Student: The target is a DUF1795 domain-containing protein from Serratia.

Target sequence: MNNITYRMNEGKISIPENWRDDSMQVFVVPDDSGVNLVINRTPVPVGLDCEAYYAETLEQFQNSLPGFKELARNQIPLDGAQAQTLEYRWKSPEGEMHQYVVMQVRQALLLTFTVTSPNALAESQRDYFQQIIQSFSAE

Starting minibinder: MRRRFRPIIFSAAVLFAIIQILMELLGIDPDNPEDRARIEREKRQIMAQGNIDEEEFDRLLDLFLEHYEEKQR

Modelled complex:
Amino acid sequence: MNNITYRMNEGKISIPENWRDDSMQVFVVPDDSGVNLVINRTPVPVGLDCEAYYAETLEQFQNSLPGFKELARNQIPLDGAQAQTLEYRWKSPEGEMHQYVVMQVRQALLLTFTVTSPNALAESQRDYFQQIIQSFSAE
Amino acid sequence: MRRRFRPIIFSAAVLFAIIQILMELLGIDPDNPEDRARIEREKRQIMAQGNIDEEEFDRLLDLFLEHYEEKQR
Repeated sequence: MNNITYRMNEGKISIPENWRDDSMQVFVVPDDSGVNLVINRTPVPVGLDCEAYYAETLEQFQNSLPGFKELARNQIPLDGAQAQTLEYRWKSPEGEMHQYVVMQVRQALLLTFTVTSPNALAESQRDYFQQIIQSFSAE
Repeated sequence: MRRRFRPIIFSAAVLFAIIQILMELLGIDPDNPEDRARIEREKRQIMAQGNIDEEEFDRLLDLFLEHYEEKQR
């Protein structure tokens, strides 16, 4: 059984190659705004119809998230293909939250970029985060 | 003493996963141990990926359930 080198900001660690990598990336804006960017991966259901999946997700958010308000949904290019966007607010236990989400099915996983702010995102802030997300490139 | 909550990370994927558990809870038989075991496994996965503890998870789930029940009236 061989190990791989897993690299982090602080250095590297030796991990057995047969372990599943369930990593999540969290980036916090350092200006006390409370804004963060989360990147995560989820397995997609067998036989995924992306349009139906997205529509069902929105319906469930509307029924389940207190104070849910959709602000926008669009499609944007991401690494040479289309990605879906969803922007909304809702009343979390920590107060009202504004979220901007970019998601794209890649192979057998849904790659999701979520920007979360405790305050309304100005359009320039949303555009700034979109530019950061659009810098993603699978190399 | 500070409140001992970690900063809560509310990715859309985590929120969707919690909502999926809520929907399953509404449809399960509470006396069926296989249903309970499946839900418990999913709960643990979400807590790990969402960087939330069990108290935070239970509070979110209760909030979503209460809201859902109010809308059904």

Every structure and binding effect we discuss is computed rather than measured.

Tell me what swapping the binder's Ile9 to Tyr and Glu56 to Gln does to affinity.

Tutor: Raises it, by prediction, so this mutant becomes the baseline. In a binder loop, Ile9 touches only the target's Val38, while the larger tyrosine also reaches Val26 and Asn36. Binder position 56 makes no steady contact either way. The ring is the likelier contributor, though neither swap is isolated.

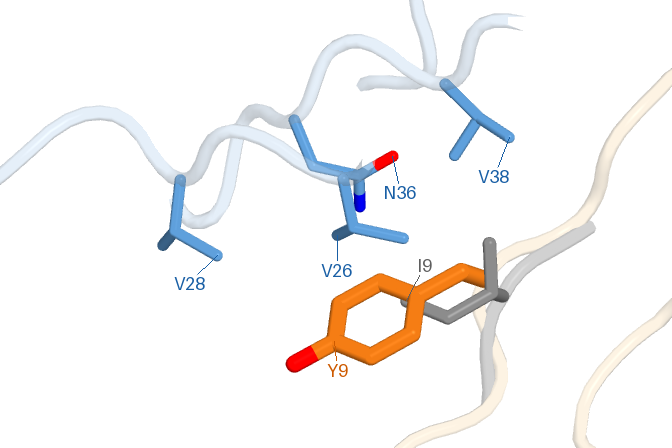
Ile9 to Tyr near target Val26, Asn36 and Val38, with the old side chain gray, the new one orange and target residues blue. Dashes in these pictures mark polar contacts in a single prediction; some don't hold up in repeat predictions, and the text doesn't count them.

Student: Is binding impaired by Tyr9 to His with Ile19 to Val?

Tutor: Yes, severely, in the prediction. No reliable bound arrangement emerges. Histidine is smaller and more polar than tyrosine, and valine shortens a first-helix side chain that rests on the target's Gln60, Phe61 and Ser64. Either could be responsible.

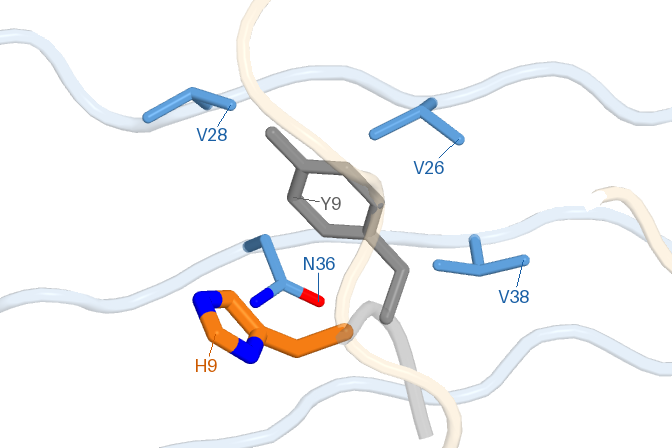
Tyr9 to His, laid onto the earlier pose, near target Val26, Asn36 and Val38.

Student: Do Phe16 to Tyr and Leu60 to Trp cost us anything?

Tutor: No, predicted binding holds, and the baseline stays. Binder Tyr16 hydrogen-bonds to the target's Glu56 but gives up phenylalanine's contacts with Gln60 and Phe61. On the binder's third helix, Trp60 extends from target Pro93 to Trp90 and Ser92. Gains and losses may cancel.

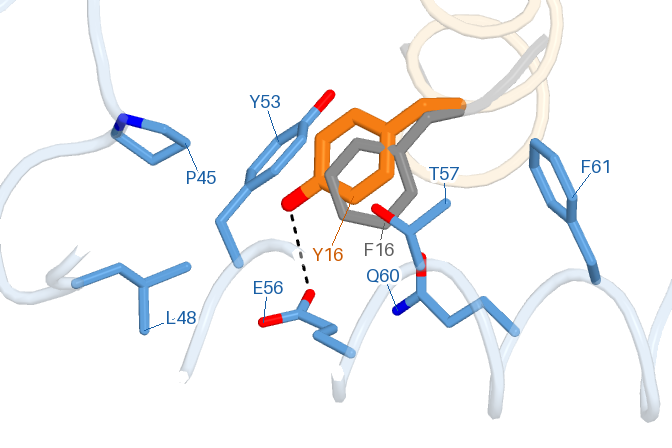
Phe16 to Tyr among target Tyr53, Glu56, Thr57, Gln60 and Phe61.

Student: What does Leu63 to Met do to affinity?

Tutor: Leaves it about unchanged, as modelled, so we keep leucine. Both side chains lie against the target's Pro66 and Pro93, and methionine offers similar nonpolar bulk.

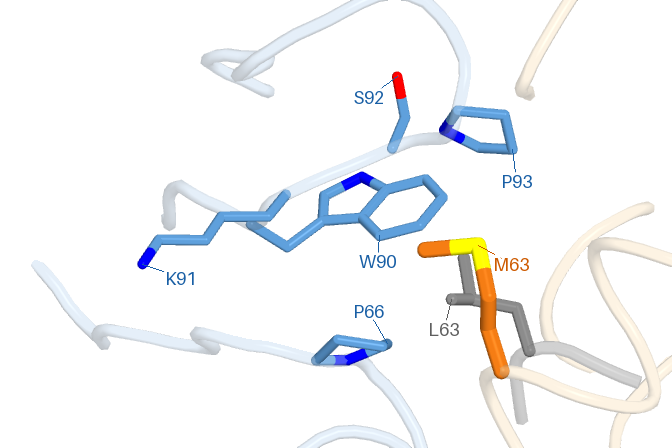
Leu63 to Met beside target Pro66 and Pro93.

Student: Is binding impaired by Ile19 to Asn with Phe64 to Tyr?

Tutor: Yes, predicted binding falls sharply. Binder Asn19 hydrogen-bonds to target Gln60 and Ser64 but loses Phe61. Binder Phe64 touches target Ser64, Leu65, Pro66 and Trp90, whereas tyrosine keeps only Leu65. Both swaps bring polar groups to a largely greasy surface, and the new hydrogen bonds apparently can't repay the lost packing.

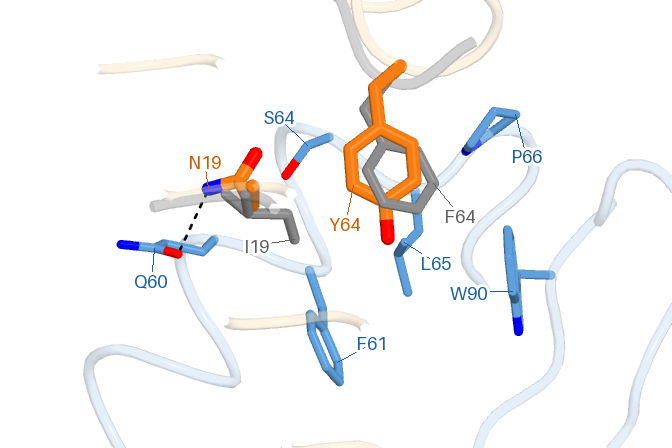
Ile19 to Asn and Phe64 to Tyr near target Gln60, Phe61, Ser64, Leu65, Pro66 and Trp90.

Student: Does Phe16 to Tyr alone cost us anything?

Tutor: Yes, a great deal of predicted binding is lost, and the binder has no convincing placement. Its Phe16 sits among target Tyr53, Glu56, Thr57, Gln60 and Phe61, where a hydroxyl may be awkward to fit. The same swap is tolerated alongside Trp60, which suggests the tryptophan compensates.

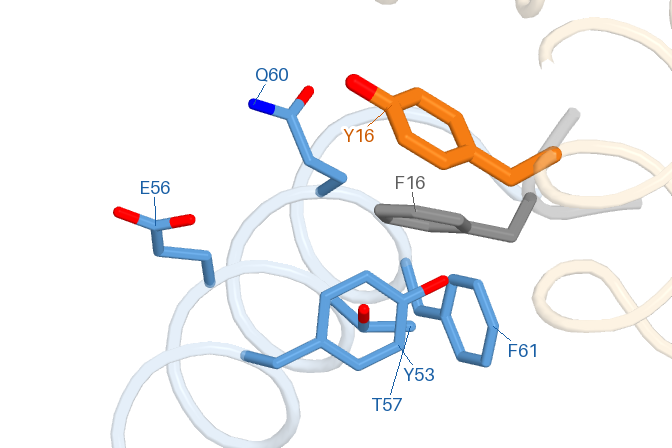
Phe16 to Tyr with target Tyr53, Glu56, Thr57, Gln60 and Phe61.

Student: Tell me what His67 to Thr does to affinity.

Tutor: Raises the computed affinity, giving a new baseline. On the binder's third helix, threonine keeps histidine's contacts with target Ser64 and Pro66 but drops Leu65. Next door, binder Tyr68 gains a backbone-to-backbone hydrogen bond with target Asn63. Perhaps the smaller side chain lets the main chains approach.

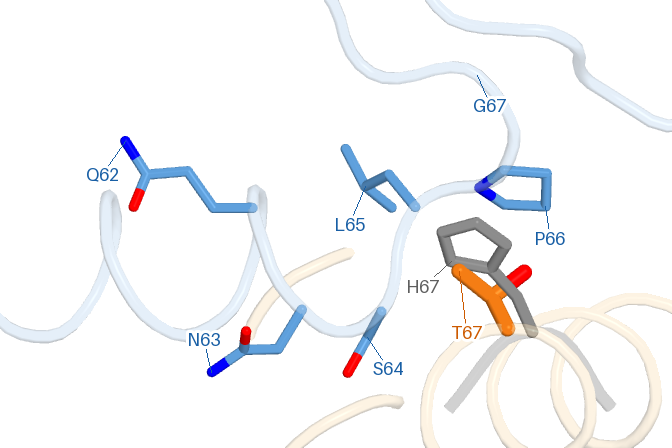
His67 to Thr beside target Asn63, Ser64, Leu65 and Pro66.

Student: Is binding impaired by Phe10 to Tyr with Leu63 to Met?

Tutor: No, it's predicted to be preserved, with no reason to adopt either. Binder Tyr10 keeps the backbone hydrogen bond to target Gln99 and adds packing against Trp90, Ser92, Glu94 and Met97. Binder Met63 touches target Pro66 as well as Pro93.

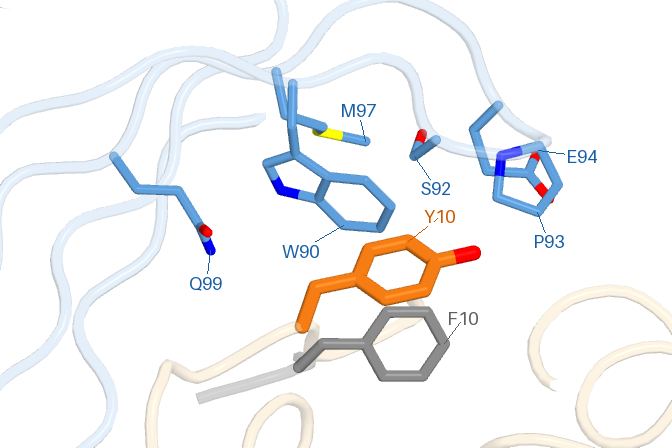
Phe10 to Tyr near target Trp90, Ser92, Glu94, Met97 and Gln99.

Student: Does Phe10 to Tyr by itself cost anything?

Tutor: No cost and no gain in the prediction, so the baseline stands. Tyrosine makes the same target contacts as in the paired mutant, so methionine isn't masking a benefit. More contacts need not mean a better design.

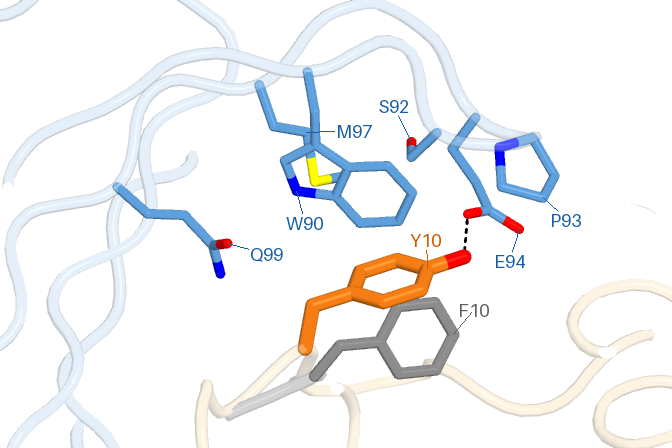
Phe10 to Tyr beside target Trp90, Ser92, Glu94, Met97 and Gln99.

Student: What does Leu63 to Phe do to affinity?

Tutor: Lowers it, as computed. Both residues touch the target's Pro93, so the contacts don't explain the drop. A rigid ring may fit less easily than leucine or methionine.

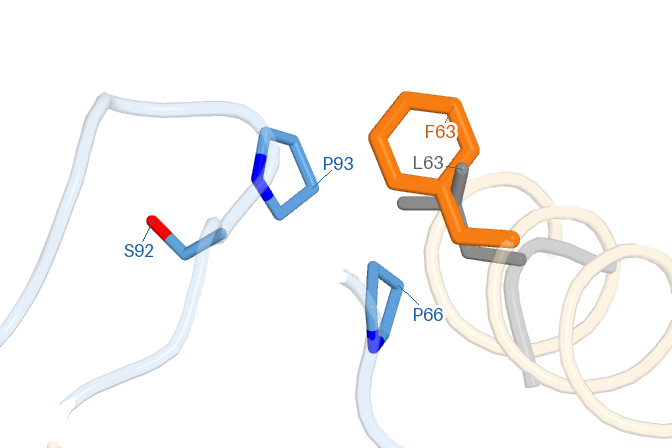
Leu63 to Phe near target Pro66, Ser92 and Pro93.

Student: Is binding impaired by Arg6 to Gly with Phe10 to Asn?

Tutor: No, modelled binding is preserved, and we keep the baseline. Binder position 6 has no steady contact before or after. Asn10 loses the backbone hydrogen bond and only grazes target Met97, Gln99, Thr114 and Thr116. In this pairing, at least, that loop ring seems dispensable.

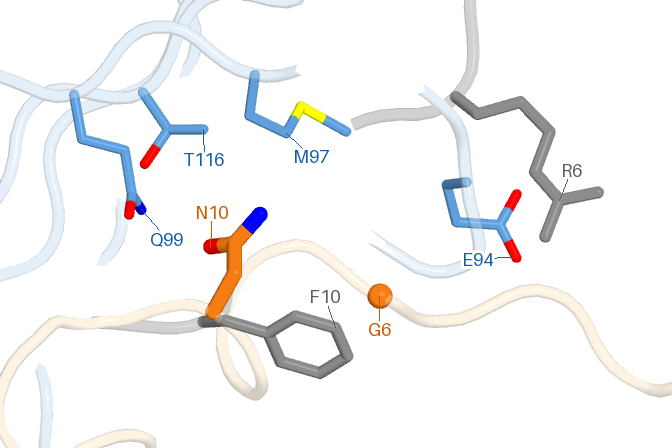
Arg6 to Gly and Phe10 to Asn, with target Glu94, Met97, Gln99 and Thr116.

Student: Do Ile19 to Phe and Gln45 to Asp cost us anything?

Tutor: Yes, the predicted loss is large. Binder Phe19 keeps target Gln60 and Ser64 but misses Phe61, and binder Phe64 loses target Trp90, so the ring may disturb the fit. On the binder's second helix, Gln45 skims target Arg20 and Asp22, while aspartate makes no steady contact. Its negative charge could also contribute.

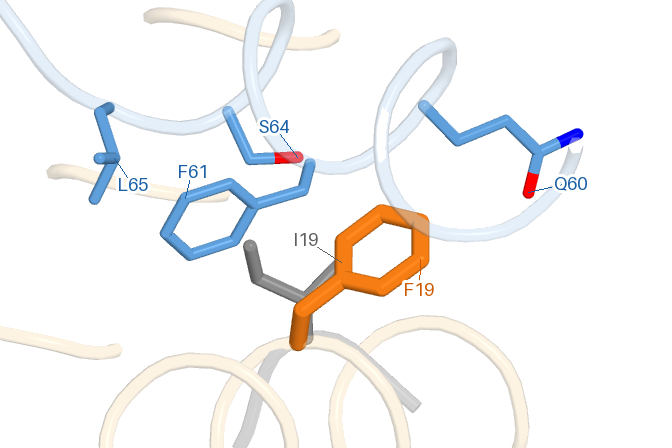
Ile19 to Phe near target Gln60, Phe61, Ser64 and Leu65.

Student: Tell me what Met23 to Ile with Phe64 to Tyr does to affinity.

Tutor: Lowers it greatly, by prediction, leaving no trustworthy complex. Binder Met23 only brushes target Gln60 and Ser64, whereas binder Phe64 is well packed around target Leu65, Pro66 and Trp90. Both mutants with Tyr64 fare poorly, so I suspect its hydroxyl, though it never appears alone.

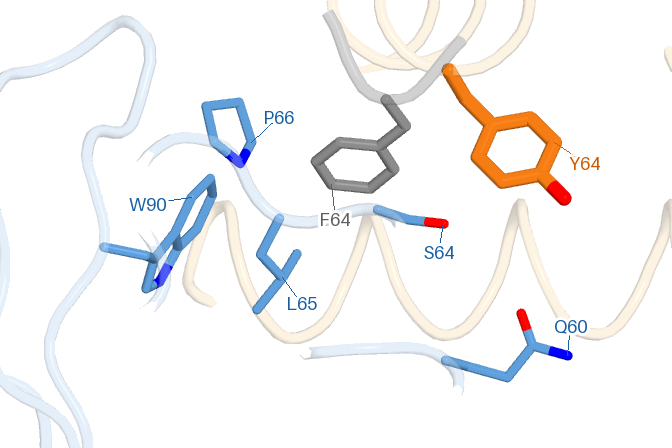
Phe64 to Tyr, laid onto the earlier pose, near target Ser64, Leu65, Pro66 and Trp90.

Student: Is binding impaired by Ile8 to Phe with Leu63 to Glu?

Tutor: No, it's expected to be preserved, and neither is carried forward. Binder position 8 touches target Glu94 either way. Binder Glu63 makes only glancing contact with target Ser64, Pro66 and Pro93. A flexible side chain here can probably turn toward water, accommodating even a charge.

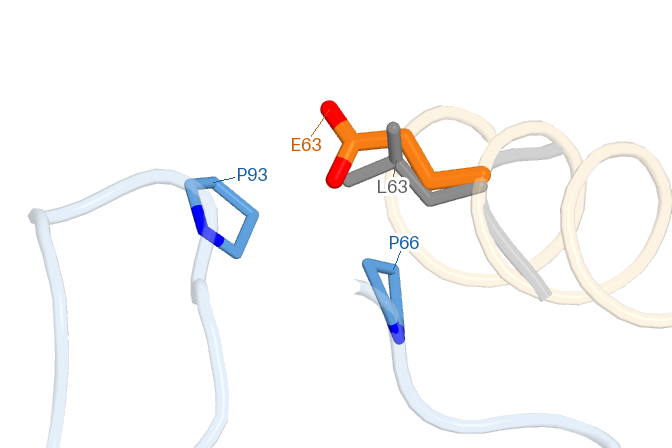
Leu63 to Glu beside target Pro66 and Pro93.

Student: Does Leu22 to Gln cost us anything?

Tutor: Yes, much of the predicted binding. Either residue hardly reaches the target's Ser64, so direct contact doesn't explain it. Elsewhere, binder Tyr9, Ala13 and Phe16 lose target Asn36, Asn40 and Glu56, respectively. Leucine may support the binder's own fold, holding the first helix in position.

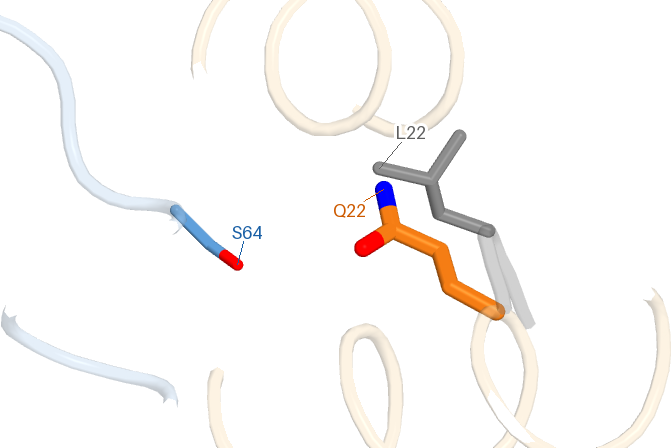
Leu22 to Gln near target Ser64.

Student: What do Ala12 to Phe and Gly50 to Phe do to affinity?

Tutor: Raise it, in the model, and this becomes the baseline. On the binder's first helix, Phe12 keeps alanine's contacts with target Phe61 and Val101 and its backbone hydrogen bond to Thr114, while reaching Thr57, Met103 and Thr112. It appears to fill a mostly nonpolar pocket. Binder Phe50 rests on target Met24, which glycine scarcely reaches. The binder's Arg4 and Phe5 also engage target Glu94, though its Tyr9 loses contacts. We can't divide the credit between the swaps.

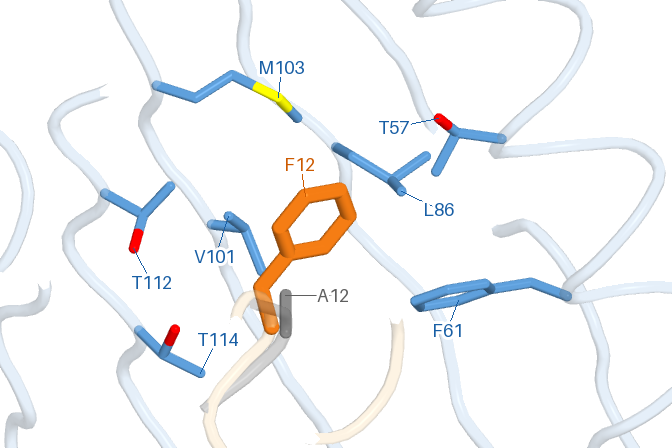
Ala12 to Phe among target Thr57, Phe61, Val101, Met103, Thr112 and Thr114.

Student: Is binding impaired by Pro7 to Ala with Ala13 to Met?

Tutor: Yes, it's predicted to weaken. Binder Met13 reaches beyond target Asn40 to Thr42 and Thr112, but Ala7 loses proline's contact with target Val26, and binder Phe5 lets go of target Pro93 and Glu94. Proline may brace that loop, or methionine may shift it.

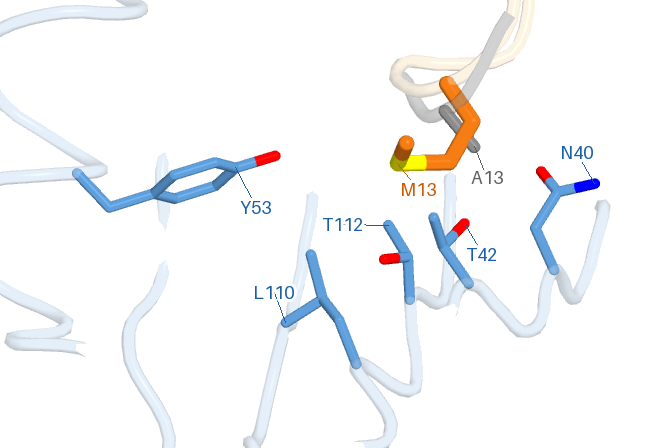
Ala13 to Met near target Asn40, Thr42 and Thr112.

Student: Do Arg4 to Gly and Phe5 to Leu cost us anything?

Tutor: Yes, some computed binding is lost. Glycine removes the binder's salt bridge to target Glu94. Binder Leu5 keeps the backbone hydrogen bond to Glu94 but no longer covers target Pro93. Rings often stack well on proline, so either loss could matter.

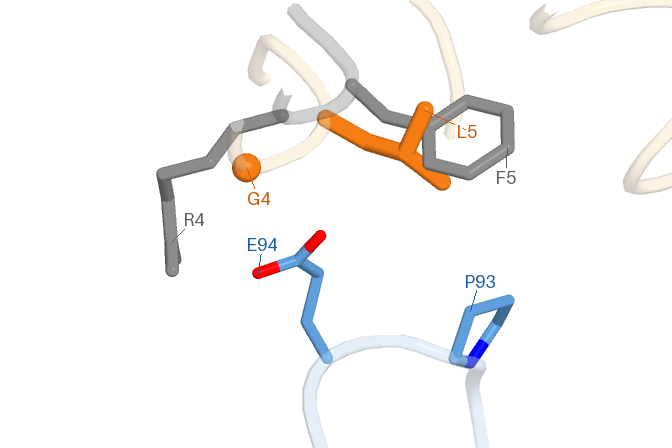
Arg4 to Gly and Phe5 to Leu beside target Pro93 and Glu94.

Student: Tell me what Phe5 to Tyr with Ser11 to Gln does to affinity.

Tutor: Lowers it, by prediction. Binder Gln11 keeps serine's contact with target Val38 and hydrogen bond to Asn40, and adds Thr114. Binder Tyr5, however, has no lasting hold on target Pro93 or Glu94. That release is a plausible cause, whichever swap triggers it.

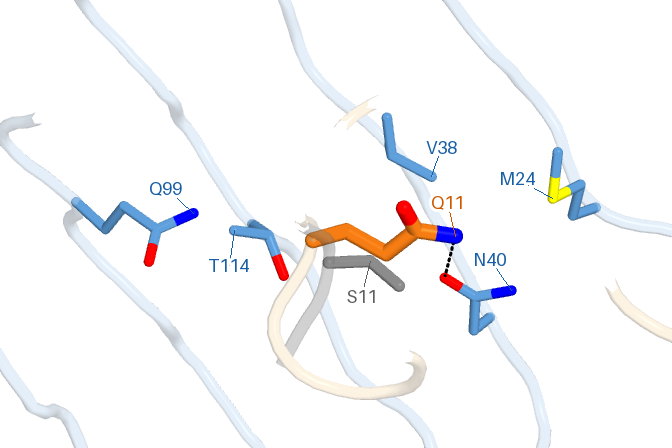
Ser11 to Gln near target Val38, Asn40 and Thr114.

Student: Which design comes out best overall?

Tutor: The one carrying Ile9 to Tyr, Ala12 to Phe, Gly50 to Phe, Glu56 to Gln and His67 to Thr. It is predicted to bind far better than the start, with a confidently modelled interface.

Final sequence: MRRRFRPIYFSFAVLFAIIQILMELLGIDPDNPEDRARIEREKRQIMAQFNIDEEQFDRLLDLFLETYEEKQR

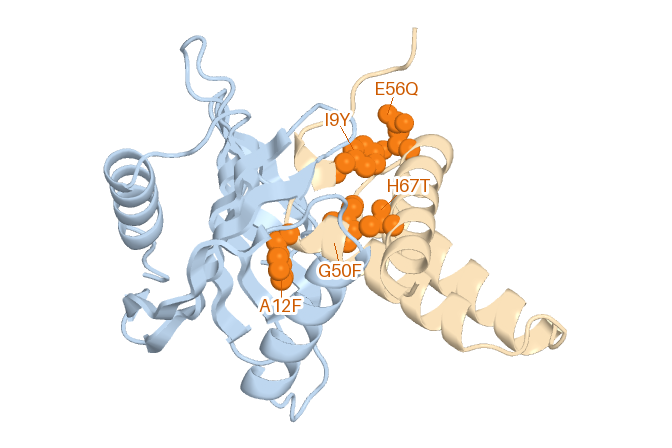
The final complex, with the target pale blue, the binder pale orange and side chains that differ from the start as orange spheres.

Student: What does this target want from a binder?

Tutor: The predictions favor a nonpolar face on the binder's first helix: Phe12 toward target Val101 and Met103, Phe16 against Tyr53 and Thr57, and Ile19 beside Phe61. They also favor binder Phe64 over target Leu65, Pro66 and Trp90, a small threonine at binder position 67, and Phe50 on target Met24.

In the binder's opening loop, they favor Arg4 and Phe5 at target Glu94 and Pro93, and Pro7 on target Val26. Tyr9 arrives with a predicted gain but makes no steady contact in the final complex. Binder positions 10 and 63 are more forgiving.

On the binder, avoid phenylalanine at 63, glutamine at 22 and tyrosine at 16 on its own. Be wary of tyrosine at 64 and of replacing Ile19, though that evidence comes only from paired swaps.